Designing a minibinder against a RidA family protein

The target was a RidA family protein from Actinomycetota. Its site was a helical stretch and the adjoining loop, with acidic residues at one end, basic residues at the other, and small side chains and a tyrosine in between.

The target sequence was: MMAGKVVRSHAIEEAHAHPEMIRSGAFSPAVKAGPFLYVSGCIAGDVSKDMTGQAKEEFEFIKVVLGEAGFELADVVKLQAFLTDTADYPAYSKVRKNYFPDEPPASTAVITKLLVPGALLEIDVVAYREDA

The starting binder, 84 residues long, was: MTEEEAIREFERDMAELEERYKKMNPAQRAKVDRALKGYLDDIEDHGADVDIPPLDTIKDPNLRALAKMMRALLMIIAIRKRKQ

Folding the sequences together gives this model.
């Protein structure tokens, strides 16, 4: 059993690329464990977009999840990015910097295959708030 | 490094990339074109503050050659900004 509390809301369901999976309980969108929030990996709903589009969609969804749990992007301390092609790294890096313009979180980026055909990027984050 | 040294490095890297590009198939060219556009867009937004992965982590030699050229270009941009 997870030590934390699952974060669920109608806003998360409406914003998620696969809302039926959220409603069915196939996975937790996020889990709050004390002052930490662990956000599940997300993939863009519209995978026909280029890297810029998919990355923006994913960071916007992450903002929704964070907001529902009382966190914001500035609270993100760790980010993991899973890309399918090195050629897309510059576009991804540009978008990431726009969402984290001040002190960026600790970051890992790797090249791998993703489960959803057409997905260029999957992102998960860990956020921290001392008073959460 | 002086601006002249950085320009010579950029010219060497650009020449190498051009020679590779002539030998690329359409799929390889598409990847290089996409990555180049991404770098140029990032430069437009962030100037010399553009992230390039360590070159030895880039397995595709064509993408590595592009990254090498871009690193040299970023050096020139940074040098010129410091002179202003």
């Amino acid at each position: 059993m997870m030590a934390g509390k699952v974060v669920r809301s109608h806003a998360i369901e409406e914003a998620h690329a696969h809302p039926e999976m959220i409603r069915s309980g196939a996975f937790s969108p996020a889990v709050k464990a004390g002052p930490f929030l662990y956000v599940s990996g997300c993939i863009a709903g519209d995978v026909s977009k280029d890297m810029t589009g998919q990355a923006k969609e994913e960071f916007e969804f992450i903002k929704v999840v964070l907001g529902e749990a009382g966190f914001e992007l500035a609270d993100v301390v760790k980010l993991q990015a899973f890309l399918t092609d090195t050629a897309d790294y510059p576009a991804y890096s540009k978008v990431r910097k726009n969402y984290f313009p001040d002190e960026p979180p600790a970051s890992t980026a790797v090249i791998t295959k993703l489960l959803v055909p057409g997905a260029l990027l999957e992102i998960d984050v860990v956020a921290y708030r001392e008073d959460a | 490094m002086t601006e002249e040294e950085a320009i010579r490095e950029f010219e060497r890297d650009m020449a190498e990339l051009e020679e590779r590009y002539k030998k690329m198939n359409p799929a390889q060219r598409a990847k290089v074109d996409r990555a180049l556009k991404g770098y140029l867009d990032d430069i437009e937004d962030h100037g010399a503050d553009v992230d390039i992965p360590p070159l030895d982590t880039i397995k595709d030699p064509n993408l590595r050659a592009l990254a090498k050229m871009m690193r040299a270009l970023l050096m020139i941009i940074a040098i010129r900004k410091r002179k202003q």

The binder met the target's Asp85 through Asn98 mainly with its second helix and the following loop, so any residue numbered 85 or higher belongs to the target. All structures and changes in binding were computed, and none was checked by experiment. Each step mutated the best design so far, the current lead, and was compared with it.

Step 1 combined D45G, V50K and P53T, and was predicted to weaken binding greatly. The binder's Asp45 had formed a salt bridge with Lys94, while in the loop Val50 had grazed Lys97 and Pro53 had rested on Tyr89. The variant could not be placed reliably. Added flexibility or repulsion from Lys97 may have contributed.

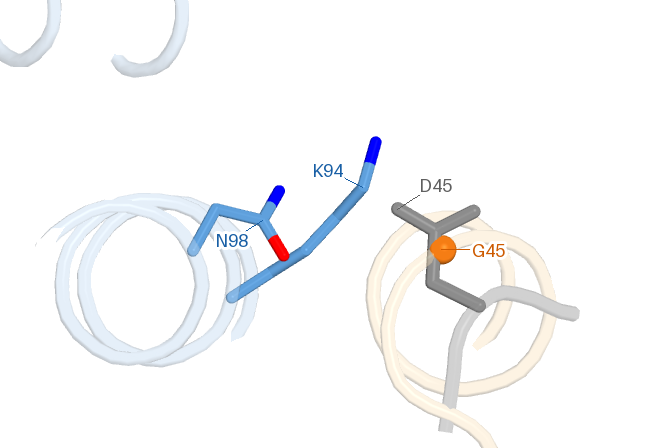
D45G is overlaid on the earlier pose, with the old side chain gray, the new residue orange, and target Lys94 and Asn98 blue. These views use one predicted model apiece and draw its polar contacts as dashes; a bond that most other predictions lack is treated as absent in the text.

In step 2, R34E, A35K and I58L were predicted to weaken binding sharply. On the second helix, Arg34 had paired with Asp85 and Asp88, and Ala35 had sat against Ala87; the loop's Ile58 had just reached Thr86. No dependable pose emerged. A glutamate facing two aspartates was a plausible cause, though it was not tested alone.

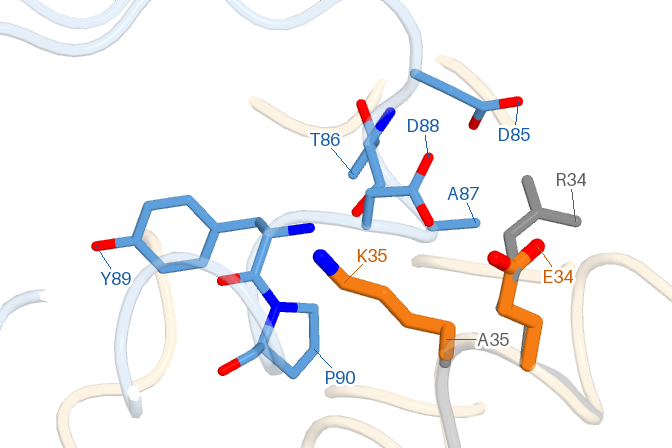
R34E and A35K are laid onto the earlier pose beside target residues Asp85 through Pro90.

Step 3, R34N with D51L, gave much weaker predicted binding. It removed both the arginine that bridged the acidic end and the loop aspartate that bonded to Ser93 and Arg96. Losing charge partners at both ends of the site may explain why the binder's position became uncertain.

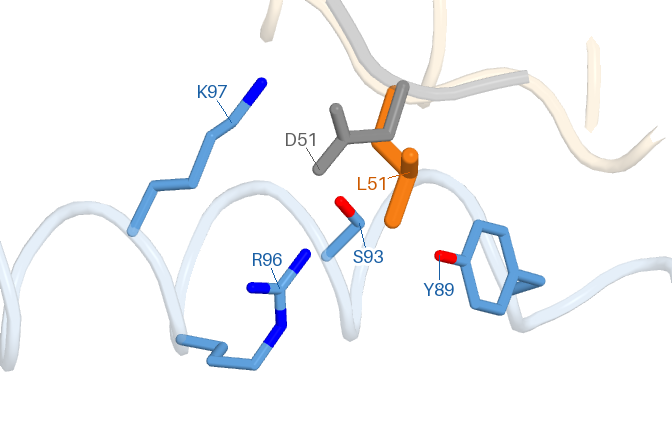
D51L is superimposed on the earlier pose near target Tyr89, Ser93, Arg96 and Lys97.

D42Q, D49N and D56E, in step 4, were predicted to weaken binding. The binder's Gln42 stayed against Lys94 but exchanged the aspartate's salt bridge with Lys97 for a hydrogen bond to the Pro90 backbone. Asn49 kept a backbone hydrogen bond to Lys97 and added another bond to it, while position 56 made no lasting contact either way. Asp51 gained contacts with Ser93 and Lys97, apparently too little to compensate.

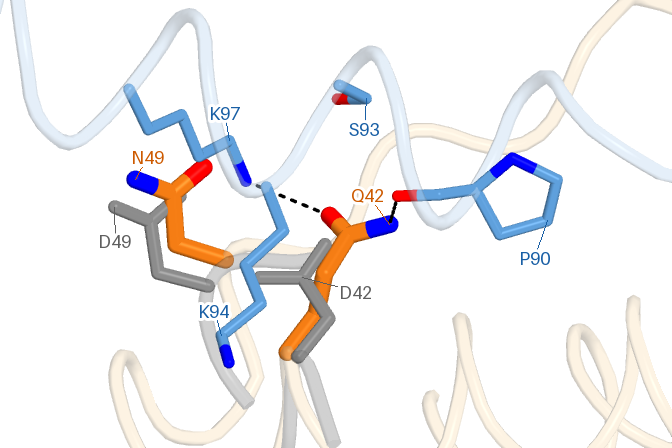
D42Q and D49N appear with target Pro90, Ser93, Lys94 and Lys97.

For step 5, with R34H, D45W and H46E, the prediction was a large weakening of binding. Besides giving up the salt bridges of Arg34 and Asp45, the second helix lost His46, which had lain against Lys94 and Lys97 and hydrogen-bonded to Asn98. With no trustworthy pose, the three effects could not be separated.

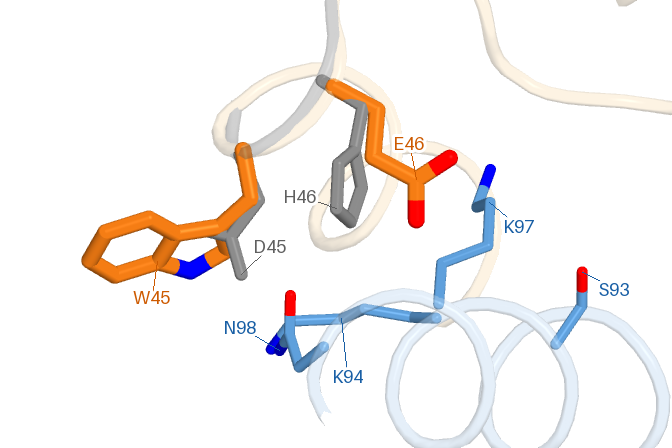
D45W and H46E are mapped onto the earlier pose with target Ser93, Lys94, Lys97 and Asn98.

Step 6 made one mutation, G38Q, which was predicted to weaken binding severely. Gly38, on the second helix, had only brushed Pro90 and Ala91, yet the variant had no convincing placement. Glycine lets helices approach closely, so there was probably no room for a glutamine.

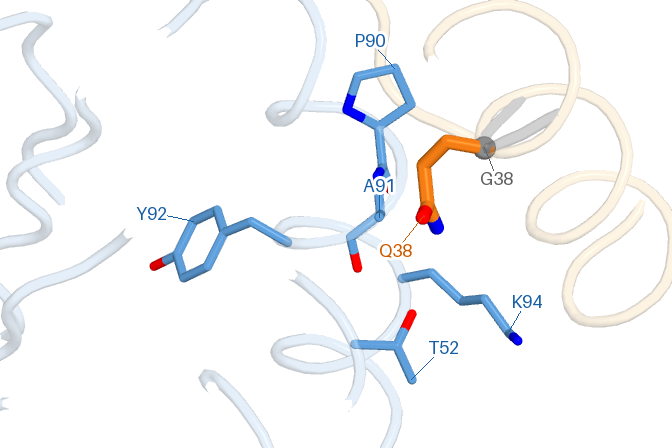
G38Q is overlaid on the earlier pose among target Thr52, Pro90, Ala91, Tyr92 and Lys94.

D45Q, in step 7, was predicted to leave binding about the same. The binder gave up its packing and salt bridge with Lys94 at this position, and the glutamine hydrogen-bonded to Asn98 instead. That salt bridge therefore seemed replaceable by another polar contact. The mutation was not kept.

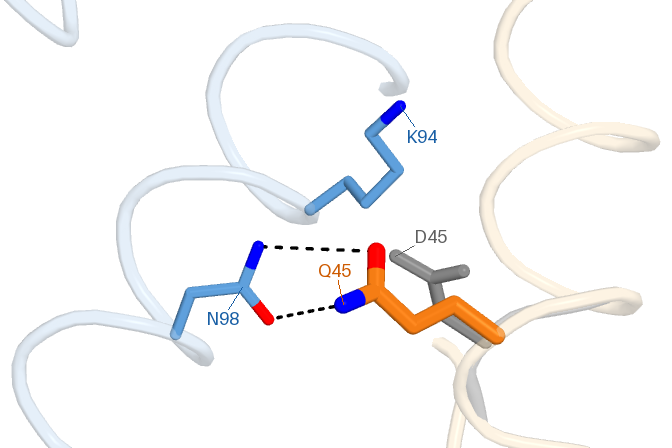
D45Q is shown beside target Lys94 and Asn98.

Step 8 tried D42Q alone, and it was predicted to weaken binding. As in step 4, the glutamine traded the Lys97 salt bridge for a bond to the Pro90 backbone, and the binder's His46 came off Lys94. Although Asp49 now paired with Lys97, the exchange looked unfavorable, and it could account for the earlier loss.

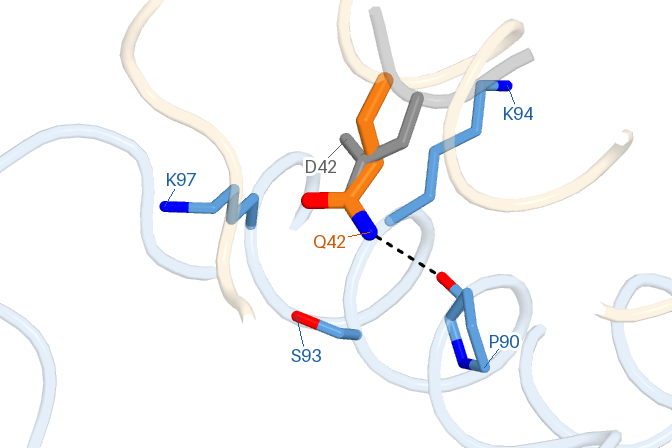
D42Q is drawn with target Pro90, Ser93, Lys94 and Lys97.

With K31I in step 9, predicted binding fell steeply. Lys31, on the second helix, had formed a salt bridge with Asp85 and leaned on Ala87. A short, branched hydrocarbon cannot supply that charge, which may be why no reliable pose remained.

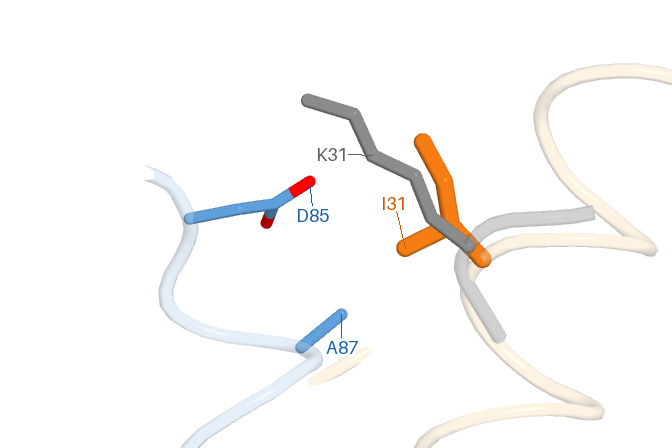
K31I appears near target Asp85 and Ala87.

Step 10 paired V50Y with I58P and was predicted to weaken binding substantially. Both loop residues had made only glancing contact, with Lys97 and Thr86 respectively, but the variant's placement was uncertain. A bulky ring or a restrictive proline may have reshaped the loop.

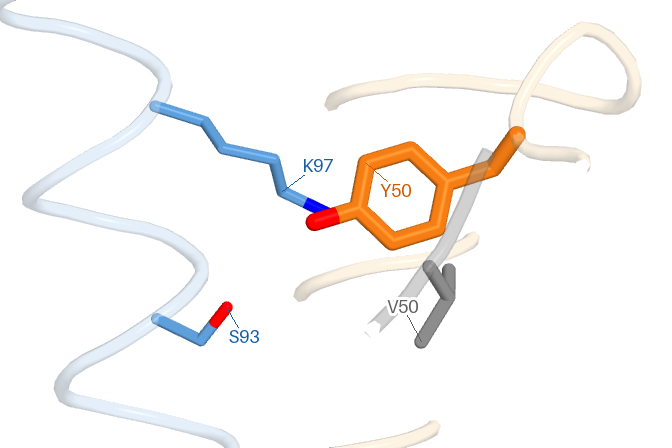
V50Y is laid onto the earlier pose near target Ser93 and Lys97.

At the same positions, step 11 introduced V50E and I58V, and predicted binding was far weaker. A glutamate near Lys97 might look complementary, and valine is only a little smaller than isoleucine, but no credible complex formed in the model. The faint original contacts did not explain this.

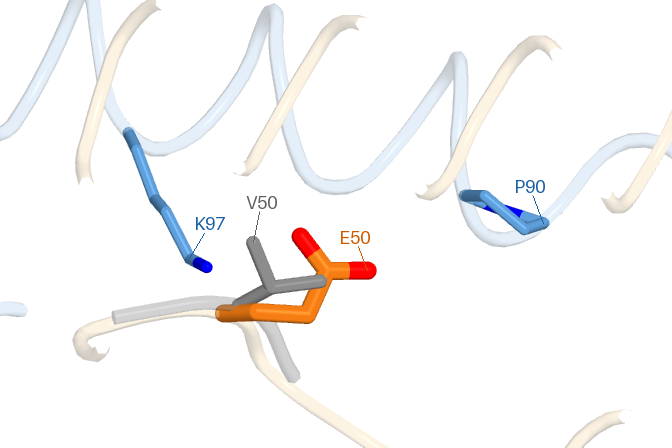
V50E is shown with target Pro90 and Lys97.

V50D by itself, step 12, was predicted to weaken binding. An acid replaced the valine that had skimmed Lys97, and the pose again became doubtful. Since every variant at this position fared worse, valine may have mattered more for the loop's shape than for direct contact.

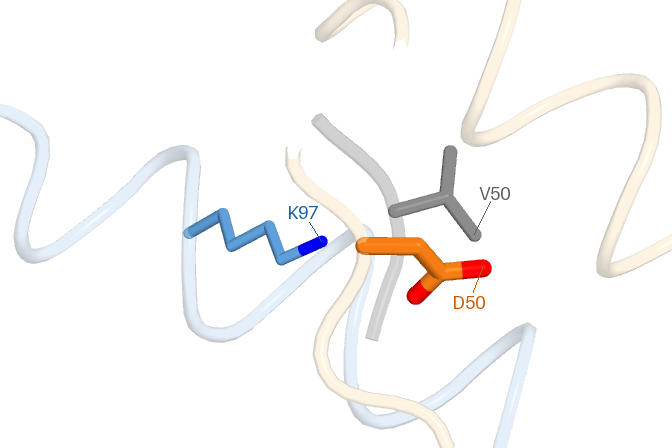
V50D is drawn beside target Lys97.

Step 13 brought together K31R, A35L and D45F, which were predicted to weaken binding greatly. The original residues had engaged Asp85, Ala87 and Lys94, and the variant could not be positioned with confidence. Crowding by leucine or phenylalanine was possible, but neither was isolated. The starting design remained the current lead.

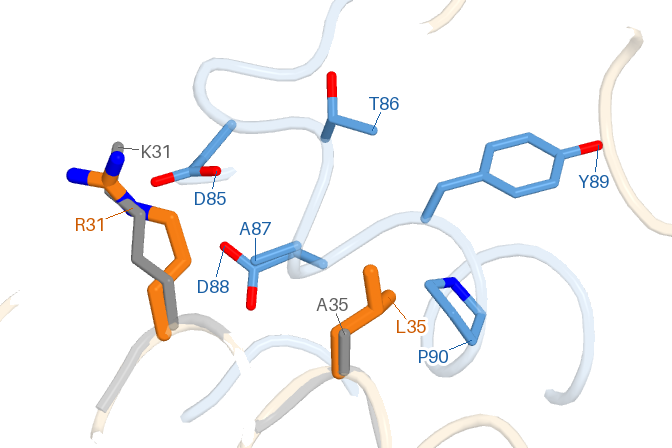
K31R and A35L are superimposed on the earlier pose along target Asp85 through Pro90.

In step 14, D42F and H46F were predicted to strengthen binding. Phe42 gave up the salt bridge and lay across Ser93, Lys94 and Lys97, while Phe46 kept only the histidine's contact with Lys97. In the loop, Asp51 gained a hydrogen bond to Tyr89, and Asp49 swapped its backbone bond with Lys97 for a salt bridge. Lysines have long hydrocarbon stems, which probably offered the rings a nonpolar surface. Both mutations entered the current lead.

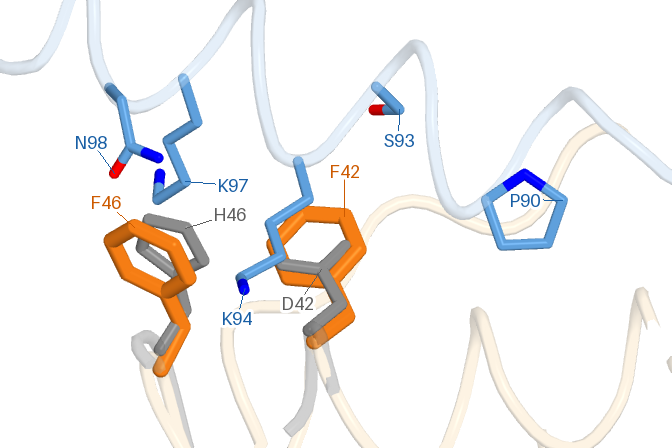
D42F and H46F appear with target Pro90, Ser93, Lys94, Lys97 and Asn98.

Step 15 added Q28E, K31R and D45E, and the prediction was stronger binding. Position 28 had no persistent contact before or after. Arg31 kept the salt bridge to Asp85 but left Ala87. Glu45 retained the contacts with Lys94 and also hydrogen-bonded to Asn98, so its extra reach may have helped, though the credit belonged to the set. All three were carried forward.

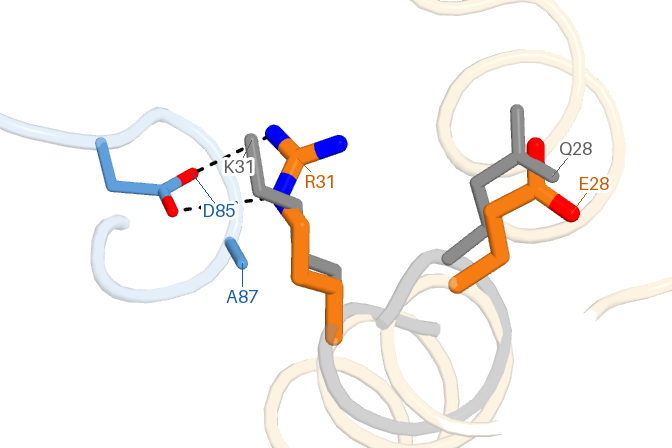
K31R and Q28E are shown with target Asp85 and Ala87.

F42E and D51Y, in step 16, were predicted to weaken binding sharply. Glu42 restored a salt bridge to Lys97 and bonded to Ser93. Tyr51, however, merely rested on Tyr89, losing the aspartate's hydrogen bonds to Tyr89 and Ser93 and its salt bridge with Arg96, and Pro53 came away from Tyr89. The new polar contacts apparently could not replace the ring and that network.

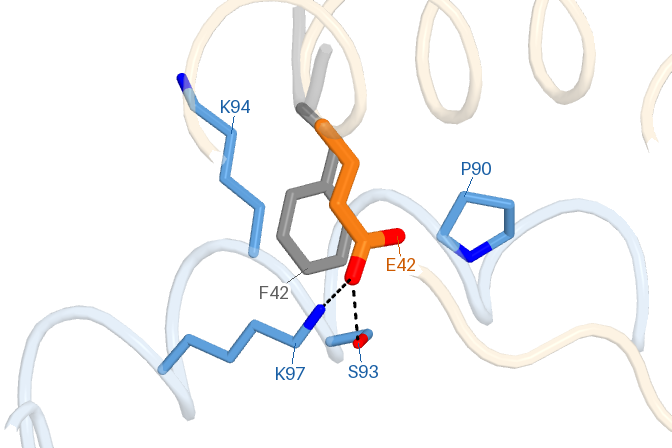
F42E is drawn among target Pro90, Ser93, Lys94 and Lys97.

Step 17 combined R34A with D51Y, for a large predicted loss of binding. Alanine could not pair with Asp85 and Asp88 as arginine had, nor could tyrosine form the salt bridge to Arg96. As in step 3, removing both binder charges left the pose unresolved.

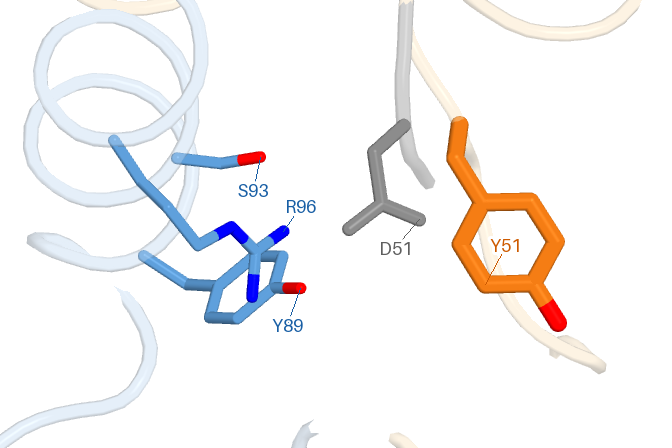
D51Y is overlaid on the earlier pose beside target Tyr89, Ser93 and Arg96.

F42W, in step 18, was predicted to weaken binding greatly. Tryptophan still lay against Ser93 and Lys94 but lost Lys97. Elsewhere, the binder's Arg31 and Phe46 gained packing, while Arg34 stopped packing against Asp88. The larger ring seemed to shift the fit, suggesting that being aromatic was not enough here.

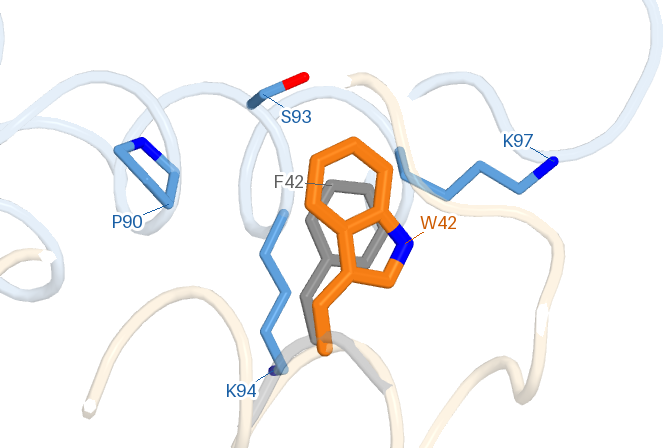
F42W appears with target Pro90, Ser93, Lys94 and Lys97.

Step 19 made L74A, which was predicted to strengthen binding. Neither side chain at this third-helix position touched the target consistently. Asp51 settled against Ser93, while Arg34 lost its packing against Asp88 and Asp49 its salt bridge with Lys97. These contacts did not explain the gain, which may have come from an adjustment within the binder. The mutation was kept.

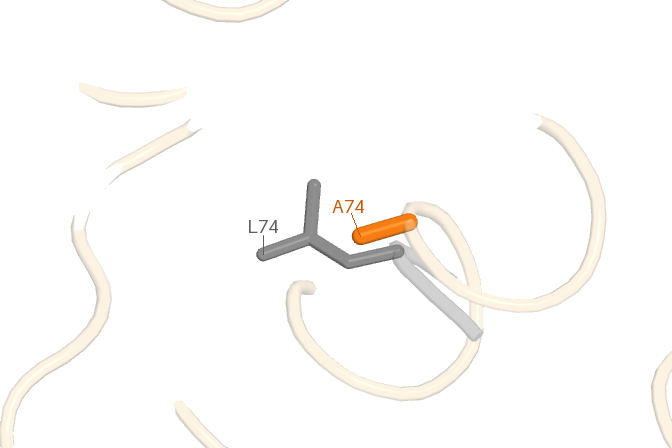
L74A is shown with no target residue close enough to draw.

That design was the best overall, carrying Q28E, K31R, D42F, D45E, H46F and L74A. Its interface was modelled with confidence, and it was predicted to bind far more strongly than the start.

Its sequence was: MTEEEAIREFERDMAELEERYKKMNPAERARVDRALKGYLDFIEEFGADVDIPPLDTIKDPNLRALAKMMRALAMIIAIRKRKQ

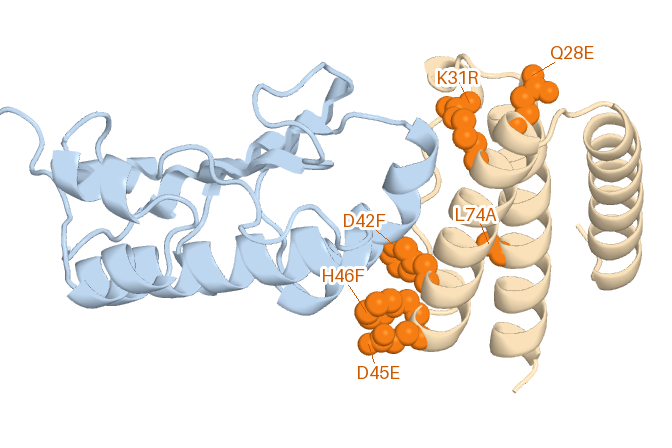
The final complex has the target in pale blue, the binder in pale orange, and the side chains that differ from the start as orange spheres.

Taken together, the predictions favored complementary charges across the site, with nonpolar packing over its lysines. On the binder, that meant positive side chains at 31 and 34 facing the Asp85 and Asp88 patch, and an aspartate at 51 linking Tyr89, Ser93 and Arg96. It meant phenylalanines at 42 and 46, favored as a pair, and a polar residue at 45, where glutamate reached both Lys94 and Asn98. Ala35, Tyr39, Asp41, Pro53 and Leu63 supplied the remaining packing, and alanine was preferred to leucine at 74, away from the interface.

The predictions argued against glutamine in place of Gly38, isoleucine at 31, glutamine or tryptophan at 42, and aspartate in place of Val50. Every combination that removed Arg34, Val50 or Asp51 also fared much worse, so they favored preserving both the charged anchors and the loop that followed the second helix.